# Substitutions in an antibody Fv against a bacterial DM2 domain

The target, a bacterial DM2 domain-containing protein or one domain of it: MKRKPNPAFMKPMTPSAALAAVVGAKPIPRTEVTKKIWAYIKKNDLQDSKNRRNINADDKLKPVFGGKKQVSMFEMTKLVNNHLS

The starting antibody Fv: VH: QVQLVQSGAEVKKPGSSVKVSCKASGGTLSNYPISWVRQAPGQGLEYLGEVNPKSDYANYNKKFKGRVTITADKSTSTAYMELSSLRSEDTAVYYCARPGDDDDPLLRDIKYWGQGTMVTVSS VL: DVVMTQSPLSLPVTLGQPASISCRSSQSVFEFLGVYFLNWFQQRPGQSPRRLIYKGSDRDSGVPDRFSGSGSGTDFTLKISRVEAEDVGVYYCMQMTERGLTFGQGTKLEIK

Co-folded model of the target and the binder:
Amino acid sequence: MKRKPNPAFMKPMTPSAALAAVVGAKPIPRTEVTKKIWAYIKKNDLQDSKNRRNINADDKLKPVFGGKKQVSMFEMTKLVNNHLS
Amino acid sequence: QVQLVQSGAEVKKPGSSVKVSCKASGGTLSNYPISWVRQAPGQGLEYLGEVNPKSDYANYNKKFKGRVTITADKSTSTAYMELSSLRSEDTAVYYCARPGDDDDPLLRDIKYWGQGTMVTVSS
Amino acid sequence: DVVMTQSPLSLPVTLGQPASISCRSSQSVFEFLGVYFLNWFQQRPGQSPRRLIYKGSDRDSGVPDRFSGSGSGTDFTLKISRVEAEDVGVYYCMQMTERGLTFGQGTKLEIK
């Protein structure tokens, strides 16, 4: 996709310590957080094999998921947002 | 390019069942769900459920849970929707649909639609 | 359950004039990092729906730039800057929730 990011998503956001284990500690725009999270999920094969709209937590994502072993895509986006400032 | 090709029109009696197929074609297939949506004549769009073609895992609109069965055959890249105990209110065009290609798996959309299958339920 | 309400339901428009379609969700539309996952579809007479807008404001490939989407939270708008004859059809907003796809009731655009 070659579309320009919405200007509201260009503001750098600081990951929490837990999220930084996945996306790095450097403040980055929300669009970069999104890319890094999905790259991590794909690389580590964390989408549930039965229902790929669910994400399984590994050691790094589990703190981001509040200790849950699996969350829906919908739940995950809320949890990730709580880890940005 | 992704194409979703559905089976042909059906005329059914009340109380019977119908099974509509949806074949994905046009190159490399991805692991996206196939959703089923219907449209009664002159009315809007109504979601029935979805299936993941690779896992055959399905989710249903609770309104239709118990009457609808959605399955997939990954070897043929075909999804199926079966609606049982048909009523005249089930007369509609039935569509299969799929999300767009993703560079972001969170993309929660529908881009590709089948051509539609008219199911007429009449006595 | 989430209800999507479109306004108006019928929209007669003079060729070359702008059109605006409102979509209101009974609860905040699903969002991720400030992006609202609200779609707009066009259904021309006798055809399957065609995606116009996704992620609230992103135009699909091949959609003319006279179409634009905007909004946040519960209120979203599809605008057509200059209506053309080919724009006749029914327009639907949609979101995906944990319960599946939810559509607005549709807005029929006609040339008057």

Residues are numbered sequentially along each chain, without an antibody numbering scheme. All structures and changes in binding described here were predicted, not measured.

The site on the target had two parts. A helical surface carried nonpolar side chains, including Trp38, Met73, Phe74 and Val80, among polar ones such as Lys42 and Thr77. Beside it ran a basic loop containing Gln47, Ser49, Lys50, Arg52 and Arg53. In each round, substitutions were made in the best design so far, called the template, and the variant was compared with it.

## The first and second CDR loops

In round 1, introducing heavy-chain E50D was predicted to leave affinity about the same. Aspartate kept the negative charge in CDR-H2 on a side chain one methylene shorter. Neither the starting design nor the variant could be placed reliably on the target, so no contacts could be assigned.

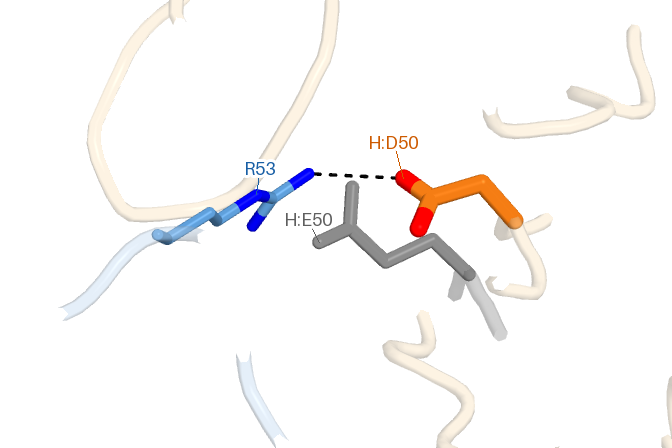
Heavy-chain E50D is shown with target Arg53, with the old side chain gray, the new one orange and the target's residues blue. Each close-up shows one of several predicted models, with close polar atoms joined by dashes; the description keeps to bonds found in a majority of the models.

The light-chain E31D variant of round 2 was expected to bind about as well as the template. This was the same conservative shortening, now in CDR-L1, and the binding orientation remained uncertain.

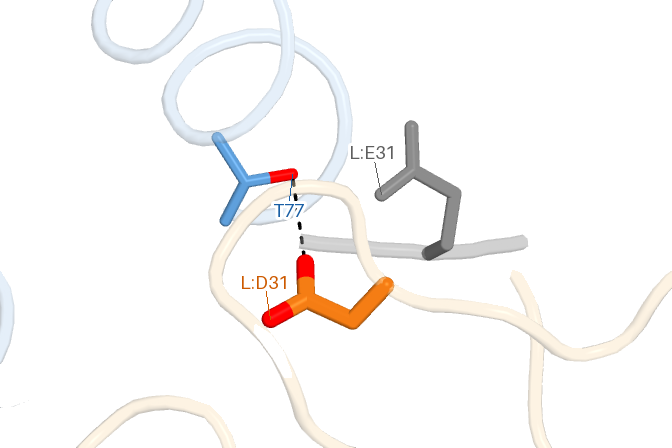
Light-chain E31D is shown with target Thr77.

In round 3, with heavy-chain S55W, the modelled interaction suffered. A small hydroxyl side chain in CDR-H2 had given way to a bulky indole. Crowding was a possible cause, although there was no dependable complex in which to check it.

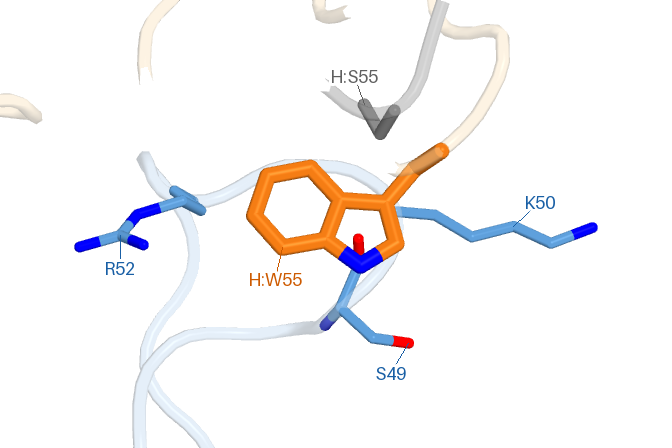
Heavy-chain S55W is shown with target Ser49, Lys50 and Arg52.

When heavy-chain S55R was made in round 4, predicted recognition deteriorated. Arginine and tryptophan differ in chemistry but are both large, which suggested that this position suited a small residue. The placement was again uncertain, and the starting design remained the template.

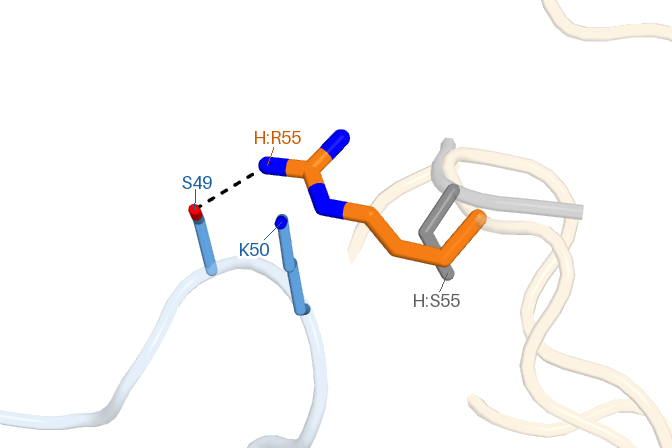
Heavy-chain S55R is shown with target Ser49 and Lys50, with the old binder laid onto the new pose.

In the heavy-chain P33V + light-chain S61H variant of round 5, predicted recognition was about equal to that of the template. Neither the valine in CDR-H1 nor the histidine in CDR-L2 made a persistent contact with the target, and neither was kept.

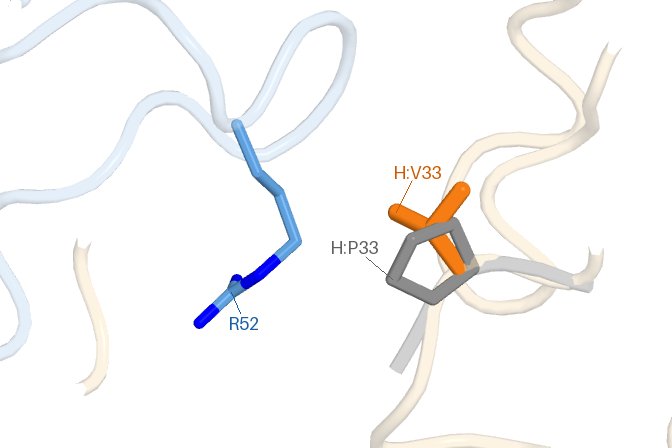
Heavy-chain P33V is shown with target Arg52, with the old binder laid onto the new pose.

## CDR-H3 and the light-chain loops

In round 6, introducing heavy-chain L106P raised the predicted affinity. The leucine-bearing template had lacked a reliable orientation, whereas the new proline in CDR-H3 rested against target Trp38 and Gln47. Proline restricts the backbone and offers a compact ring that fits well against aromatic side chains, and either property may have helped. This variant became the template.

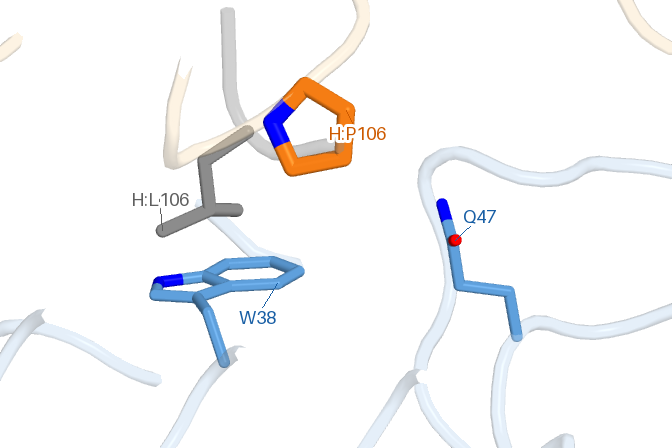
Heavy-chain L106P is shown with target Trp38 and Gln47, with the old binder laid onto the new pose.

The heavy-chain R108E + light-chain F30S variant of round 7 was predicted to bind more avidly than the template. The arginine had made no lasting contact, but the glutamate formed a hydrogen bond to target Gln47 and lay against target Arg52 in a salt bridge. In CDR-L1, the phenylalanine had touched target Met73 and Phe74, while the serine reached only Phe74. Light-chain Phe37 now met both, and heavy-chain Asp103 gained a backbone hydrogen bond to target Lys42.

Reversing a positive charge beside a basic loop was a plausible source of the gain, but neither substitution was tested alone. Both were carried forward.

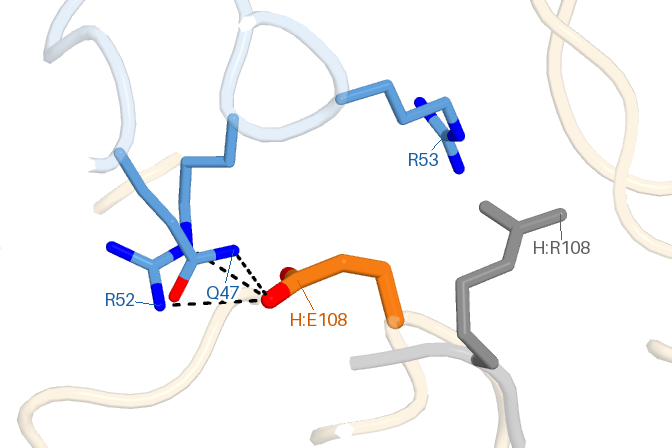
Heavy-chain R108E is shown with target Gln47, Arg52 and Arg53, with the old binder laid onto the new pose.

In round 8, with heavy-chain D104L + light-chain E98Q, the modelled interaction was essentially unaffected. The aspartate had only grazed target Thr34, Lys35 and Trp38, whereas the leucine settled against Trp38. In CDR-L3, the glutamine stayed on target Phe74 and hydrogen-bonded to target Asn54, where the glutamate had bonded to Ser72. Some packing was added elsewhere, but heavy-chain Asp103 lost its bond to target Lys42. Gains and losses may have cancelled, and the template was retained.

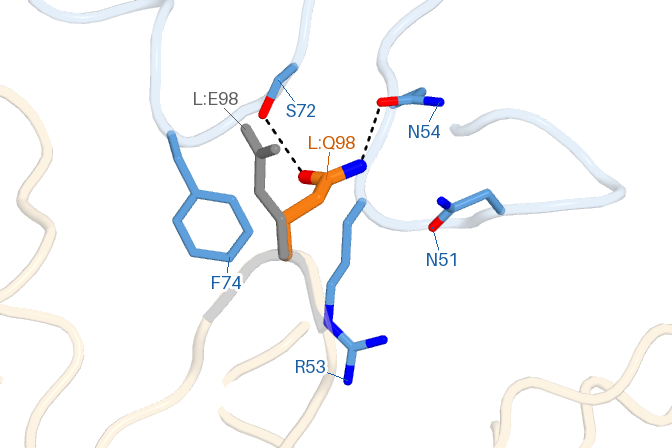
Light-chain E98Q is shown with target Asn51, Arg53, Asn54, Ser72 and Phe74.

## CDR-L1 and CDR-L3 at the helical surface

When light-chain F32M was made in round 9, predicted recognition deteriorated. The phenylalanine had lain among target Thr34, Ile37, Trp38, Met76 and Thr77, while the methionine reached only Trp38 and Met73. Hydrogen bonds elsewhere to target Lys42, Gln47 and Thr77 also disappeared. Methionine seemed to give up the ring's packing without supplying enough in exchange, and it was not kept.

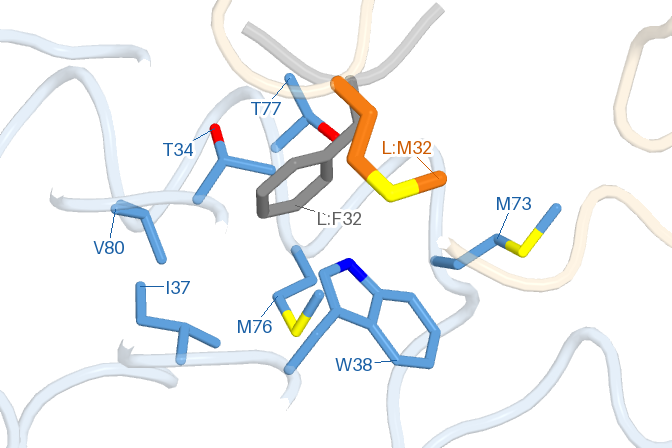
Light-chain F32M is shown with target Thr34, Ile37, Trp38, Met73, Met76, Thr77 and Val80.

In the light-chain T97F variant of round 10, predicted recognition was improved over the template. Both the old and new CDR-L3 residues merely brushed target Arg53 and Phe74, so direct contacts did not explain the gain. Elsewhere, heavy-chain Pro33 met target Arg52 and light-chain Glu31 gained a backbone hydrogen bond to target Thr77, while CDR-L1 lost some packing against target Thr77 and Asn81. The ring may have altered how the neighbouring loops sat. T97F joined the template.

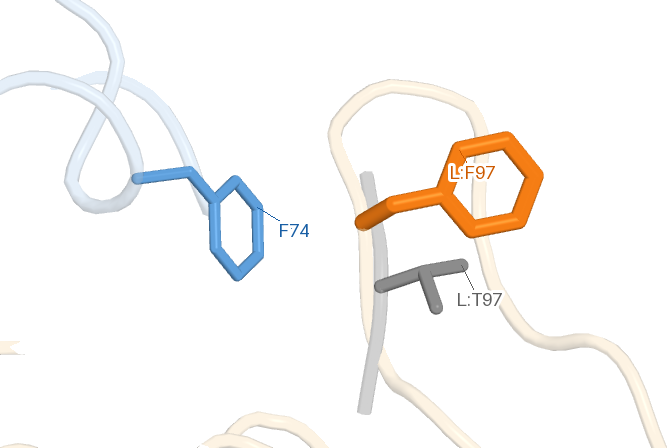
Light-chain T97F is shown with target Phe74.

In round 11, introducing light-chain E31D + F32A raised the predicted affinity. The phenylalanine's broad contact with target Thr34, Ile37, Trp38, Met76 and Val80 was gone. Instead, the alanine sat against target Thr77 and Lys78 and took over the backbone hydrogen bond to Thr77 from the glutamate, whose replacement also touched Thr77. Light-chain Leu33 gained target Val80 and Asn81, and heavy-chain Pro105 reached target Met73, although the heavy chain lost polar links to target Gln47, Lys50 and Arg53.

Unlike methionine, alanine may have been small enough to let CDR-L1 reseat along the helix. E31D had been neutral alone, but in a different template, so the credit belonged to the pair. Both were carried forward.

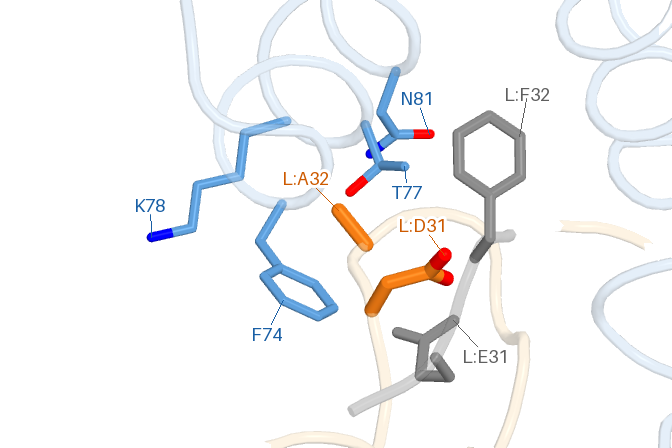
Light-chain E31D + F32A is shown with target Phe74, Thr77, Lys78 and Asn81, with the old binder laid onto the new pose.

The light-chain F97L variant of round 12 was expected to bind far less avidly than the template. The phenylalanine had by now settled against target Phe74, and the leucine did likewise. However, light-chain Met96 lost its backbone hydrogen bond to target Arg53, and heavy-chain Pro105 moved from target Met73 to Thr34. Restored heavy-chain links to target Lys50 and Arg53 did not compensate. The position appeared to need the shape of the phenyl ring beyond simple hydrophobicity, and phenylalanine stayed.

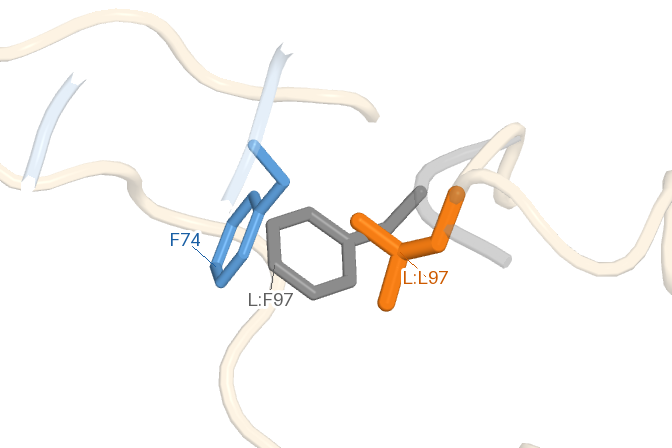
Light-chain F97L is shown with target Phe74, with the old binder laid onto the new pose.

In round 13, with light-chain F37Q + F97W, the modelled interaction suffered greatly. Both new residues still touched target Phe74, but the glutamine lacked its predecessor's contact with target Met73. The bond from light-chain Met96 to target Arg53 was again lost, as was a salt bridge between heavy-chain Asp104 and target Lys42. A polar amide on a nonpolar patch, an oversized indole or both could have been responsible. The pair was discarded.

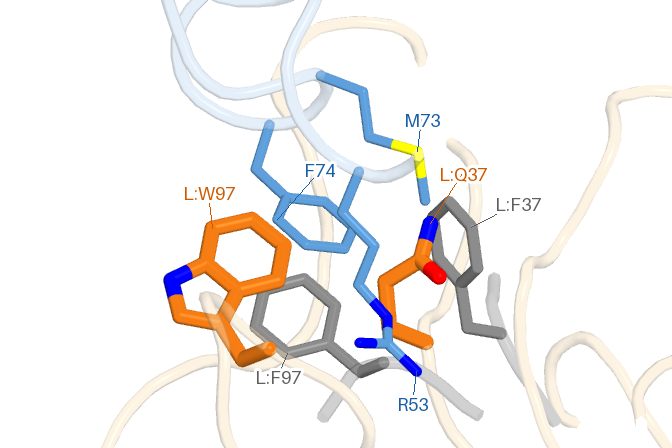
Light-chain F37Q + F97W is shown with target Arg53, Met73 and Phe74.

## The third CDR loop of each chain

When heavy-chain L107W was made in round 14, predicted recognition continued much as before. The leucine had only skimmed target Arg53, and the tryptophan found no consistent partner, so the added bulk apparently went unused. Heavy-chain Glu108 gained a backbone hydrogen bond to target Arg53, while CDR-H3 lost its salt bridge to target Lys42 and a contact with Met73. The template was unchanged.

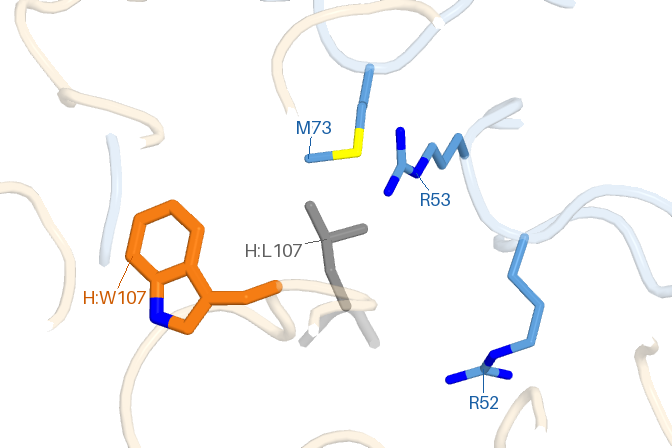
Heavy-chain L107W is shown with target Arg52, Arg53 and Met73.

In the light-chain L101V variant of round 15, predicted recognition roughly equalled that of the template. Neither side chain engaged the target steadily, which probably explained the tolerance, although some CDR-H3 contacts shifted. Leucine was retained.

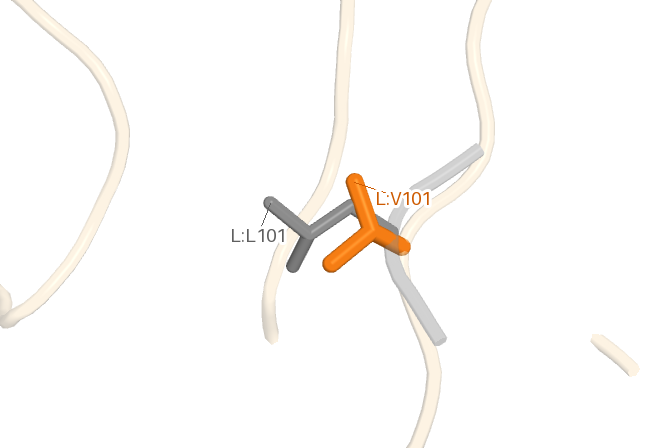
Light-chain L101V is shown with the old binder laid onto the new pose and no target residue close enough to draw.

In round 16, introducing heavy-chain D104Y + P105G kept the predicted affinity about level. The aspartate had lain against target Trp38 and paired with Lys42, whereas the tyrosine lay on target Thr34 and Lys35. The glycine gave up the proline's packing against target Trp38 and Met73 but made a backbone hydrogen bond to Lys42. Heavy-chain Pro106 left target Lys42 and gained contacts with Met73 and Gln47. The loop seemed to have found an equivalent arrangement, and the pair was not adopted.

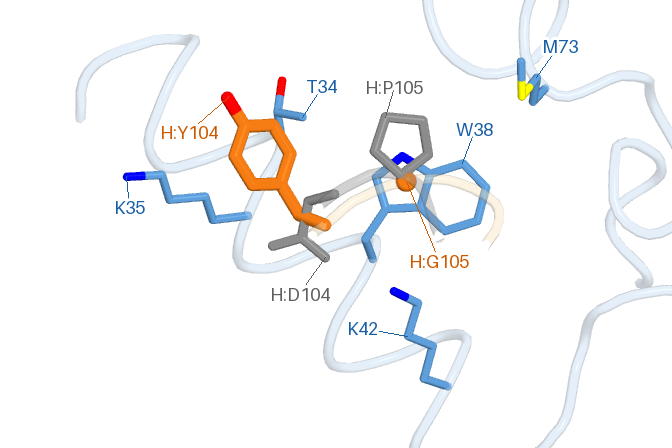
Heavy-chain D104Y + P105G is shown with target Thr34, Lys35, Trp38, Lys42 and Met73.

The light-chain F97L + R99I variant of round 17 was predicted to bind far less avidly than the template. The isoleucine, like the arginine before it, only grazed target Asn51 and Arg53, and the leucine still touched target Phe74. The heavy chain gained hydrogen bonds to the basic loop but lost its salt bridge to target Lys42 and a contact with Met73. These changes did not explain so large a loss. Since F97L alone had been similarly costly, it was the probable cause, and neither substitution was kept.

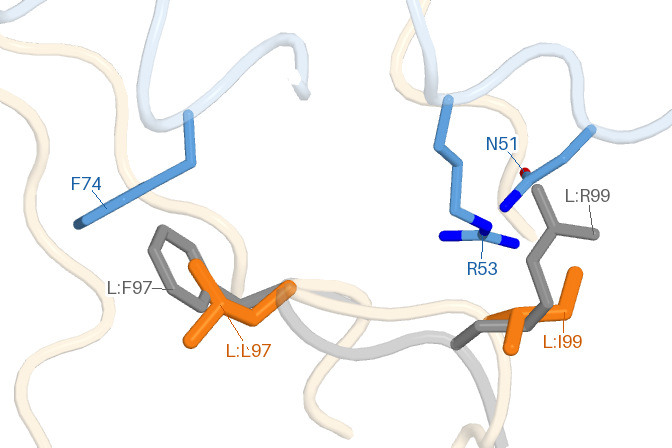
Light-chain F97L + R99I is shown with target Asn51, Arg53 and Phe74, with the old binder laid onto the new pose.

In round 18, with heavy-chain D104S, the modelled interaction was largely unaffected. The aspartate's packing against target Trp38 and salt bridge with Lys42 gave way to glancing contacts with Thr34, Lys35 and Trp38. The bridge apparently contributed little, as is common where water competes for surface charges. The template was retained.

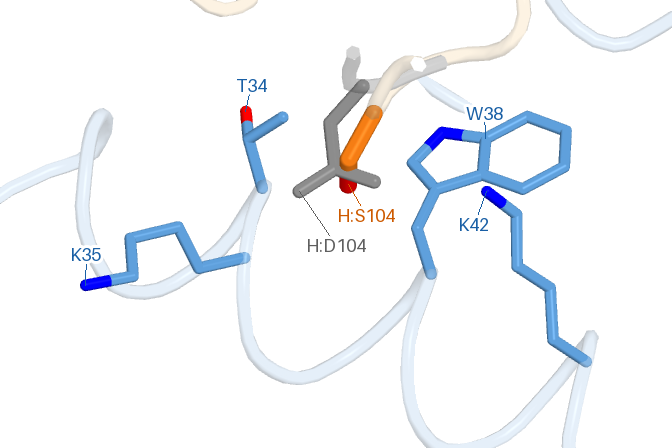
Heavy-chain D104S is shown with target Thr34, Lys35, Trp38 and Lys42.

## The whole interface

The best design was the variant from round 11, carrying heavy-chain L106P + R108E and light-chain F30S + E31D + F32A + T97F. It was predicted to bind far better than the starting design, and its interface was modelled with confidence.

Its sequence: VH: QVQLVQSGAEVKKPGSSVKVSCKASGGTLSNYPISWVRQAPGQGLEYLGEVNPKSDYANYNKKFKGRVTITADKSTSTAYMELSSLRSEDTAVYYCARPGDDDDPPLEDIKYWGQGTMVTVSS VL: DVVMTQSPLSLPVTLGQPASISCRSSQSVSDALGVYFLNWFQQRPGQSPRRLIYKGSDRDSGVPDRFSGSGSGTDFTLKISRVEAEDVGVYYCMQMFERGLTFGQGTKLEIK

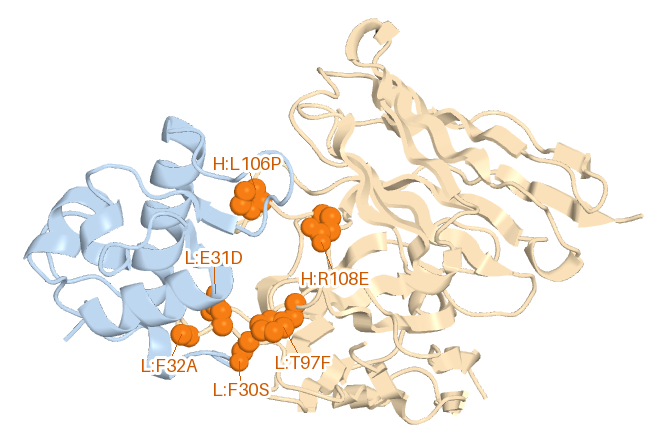
The final complex is shown with the target pale blue, the binder pale orange and the side chains that differ from the start as orange spheres.

On the helical surface, the predictions favored phenylalanine at light-chain position 97, against target Phe74. Light-chain Phe37 covered target Met73 and Phe74, although its contribution was never isolated. In CDR-L1, the short pair Asp31 and Ala32 was favored along target Thr77, with light-chain Leu33 extending to target Arg30, Val80 and Asn81. In the heavy chain, proline was favored at position 106, against target Trp38 and Lys42.

At the basic loop, the predictions favored keeping the small heavy-chain Ser55, which hydrogen-bonded to the backbone of target Ser49. Heavy-chain Tyr57 lay against target Lys50, and light-chain Met96 made a backbone hydrogen bond to target Arg53. Acidic heavy-chain Glu108 and small light-chain Ser30 were favored as a pair, though neither was among the final design's main contacts.

The changes to avoid, by these predictions, were leucine at light-chain position 97, the light-chain F37Q + F97W pair, methionine in place of light-chain Phe32, and large residues at heavy-chain position 55. Heavy-chain positions 104, 105 and 107 and light-chain position 101 tolerated the substitutions tried, but offered no predicted gain.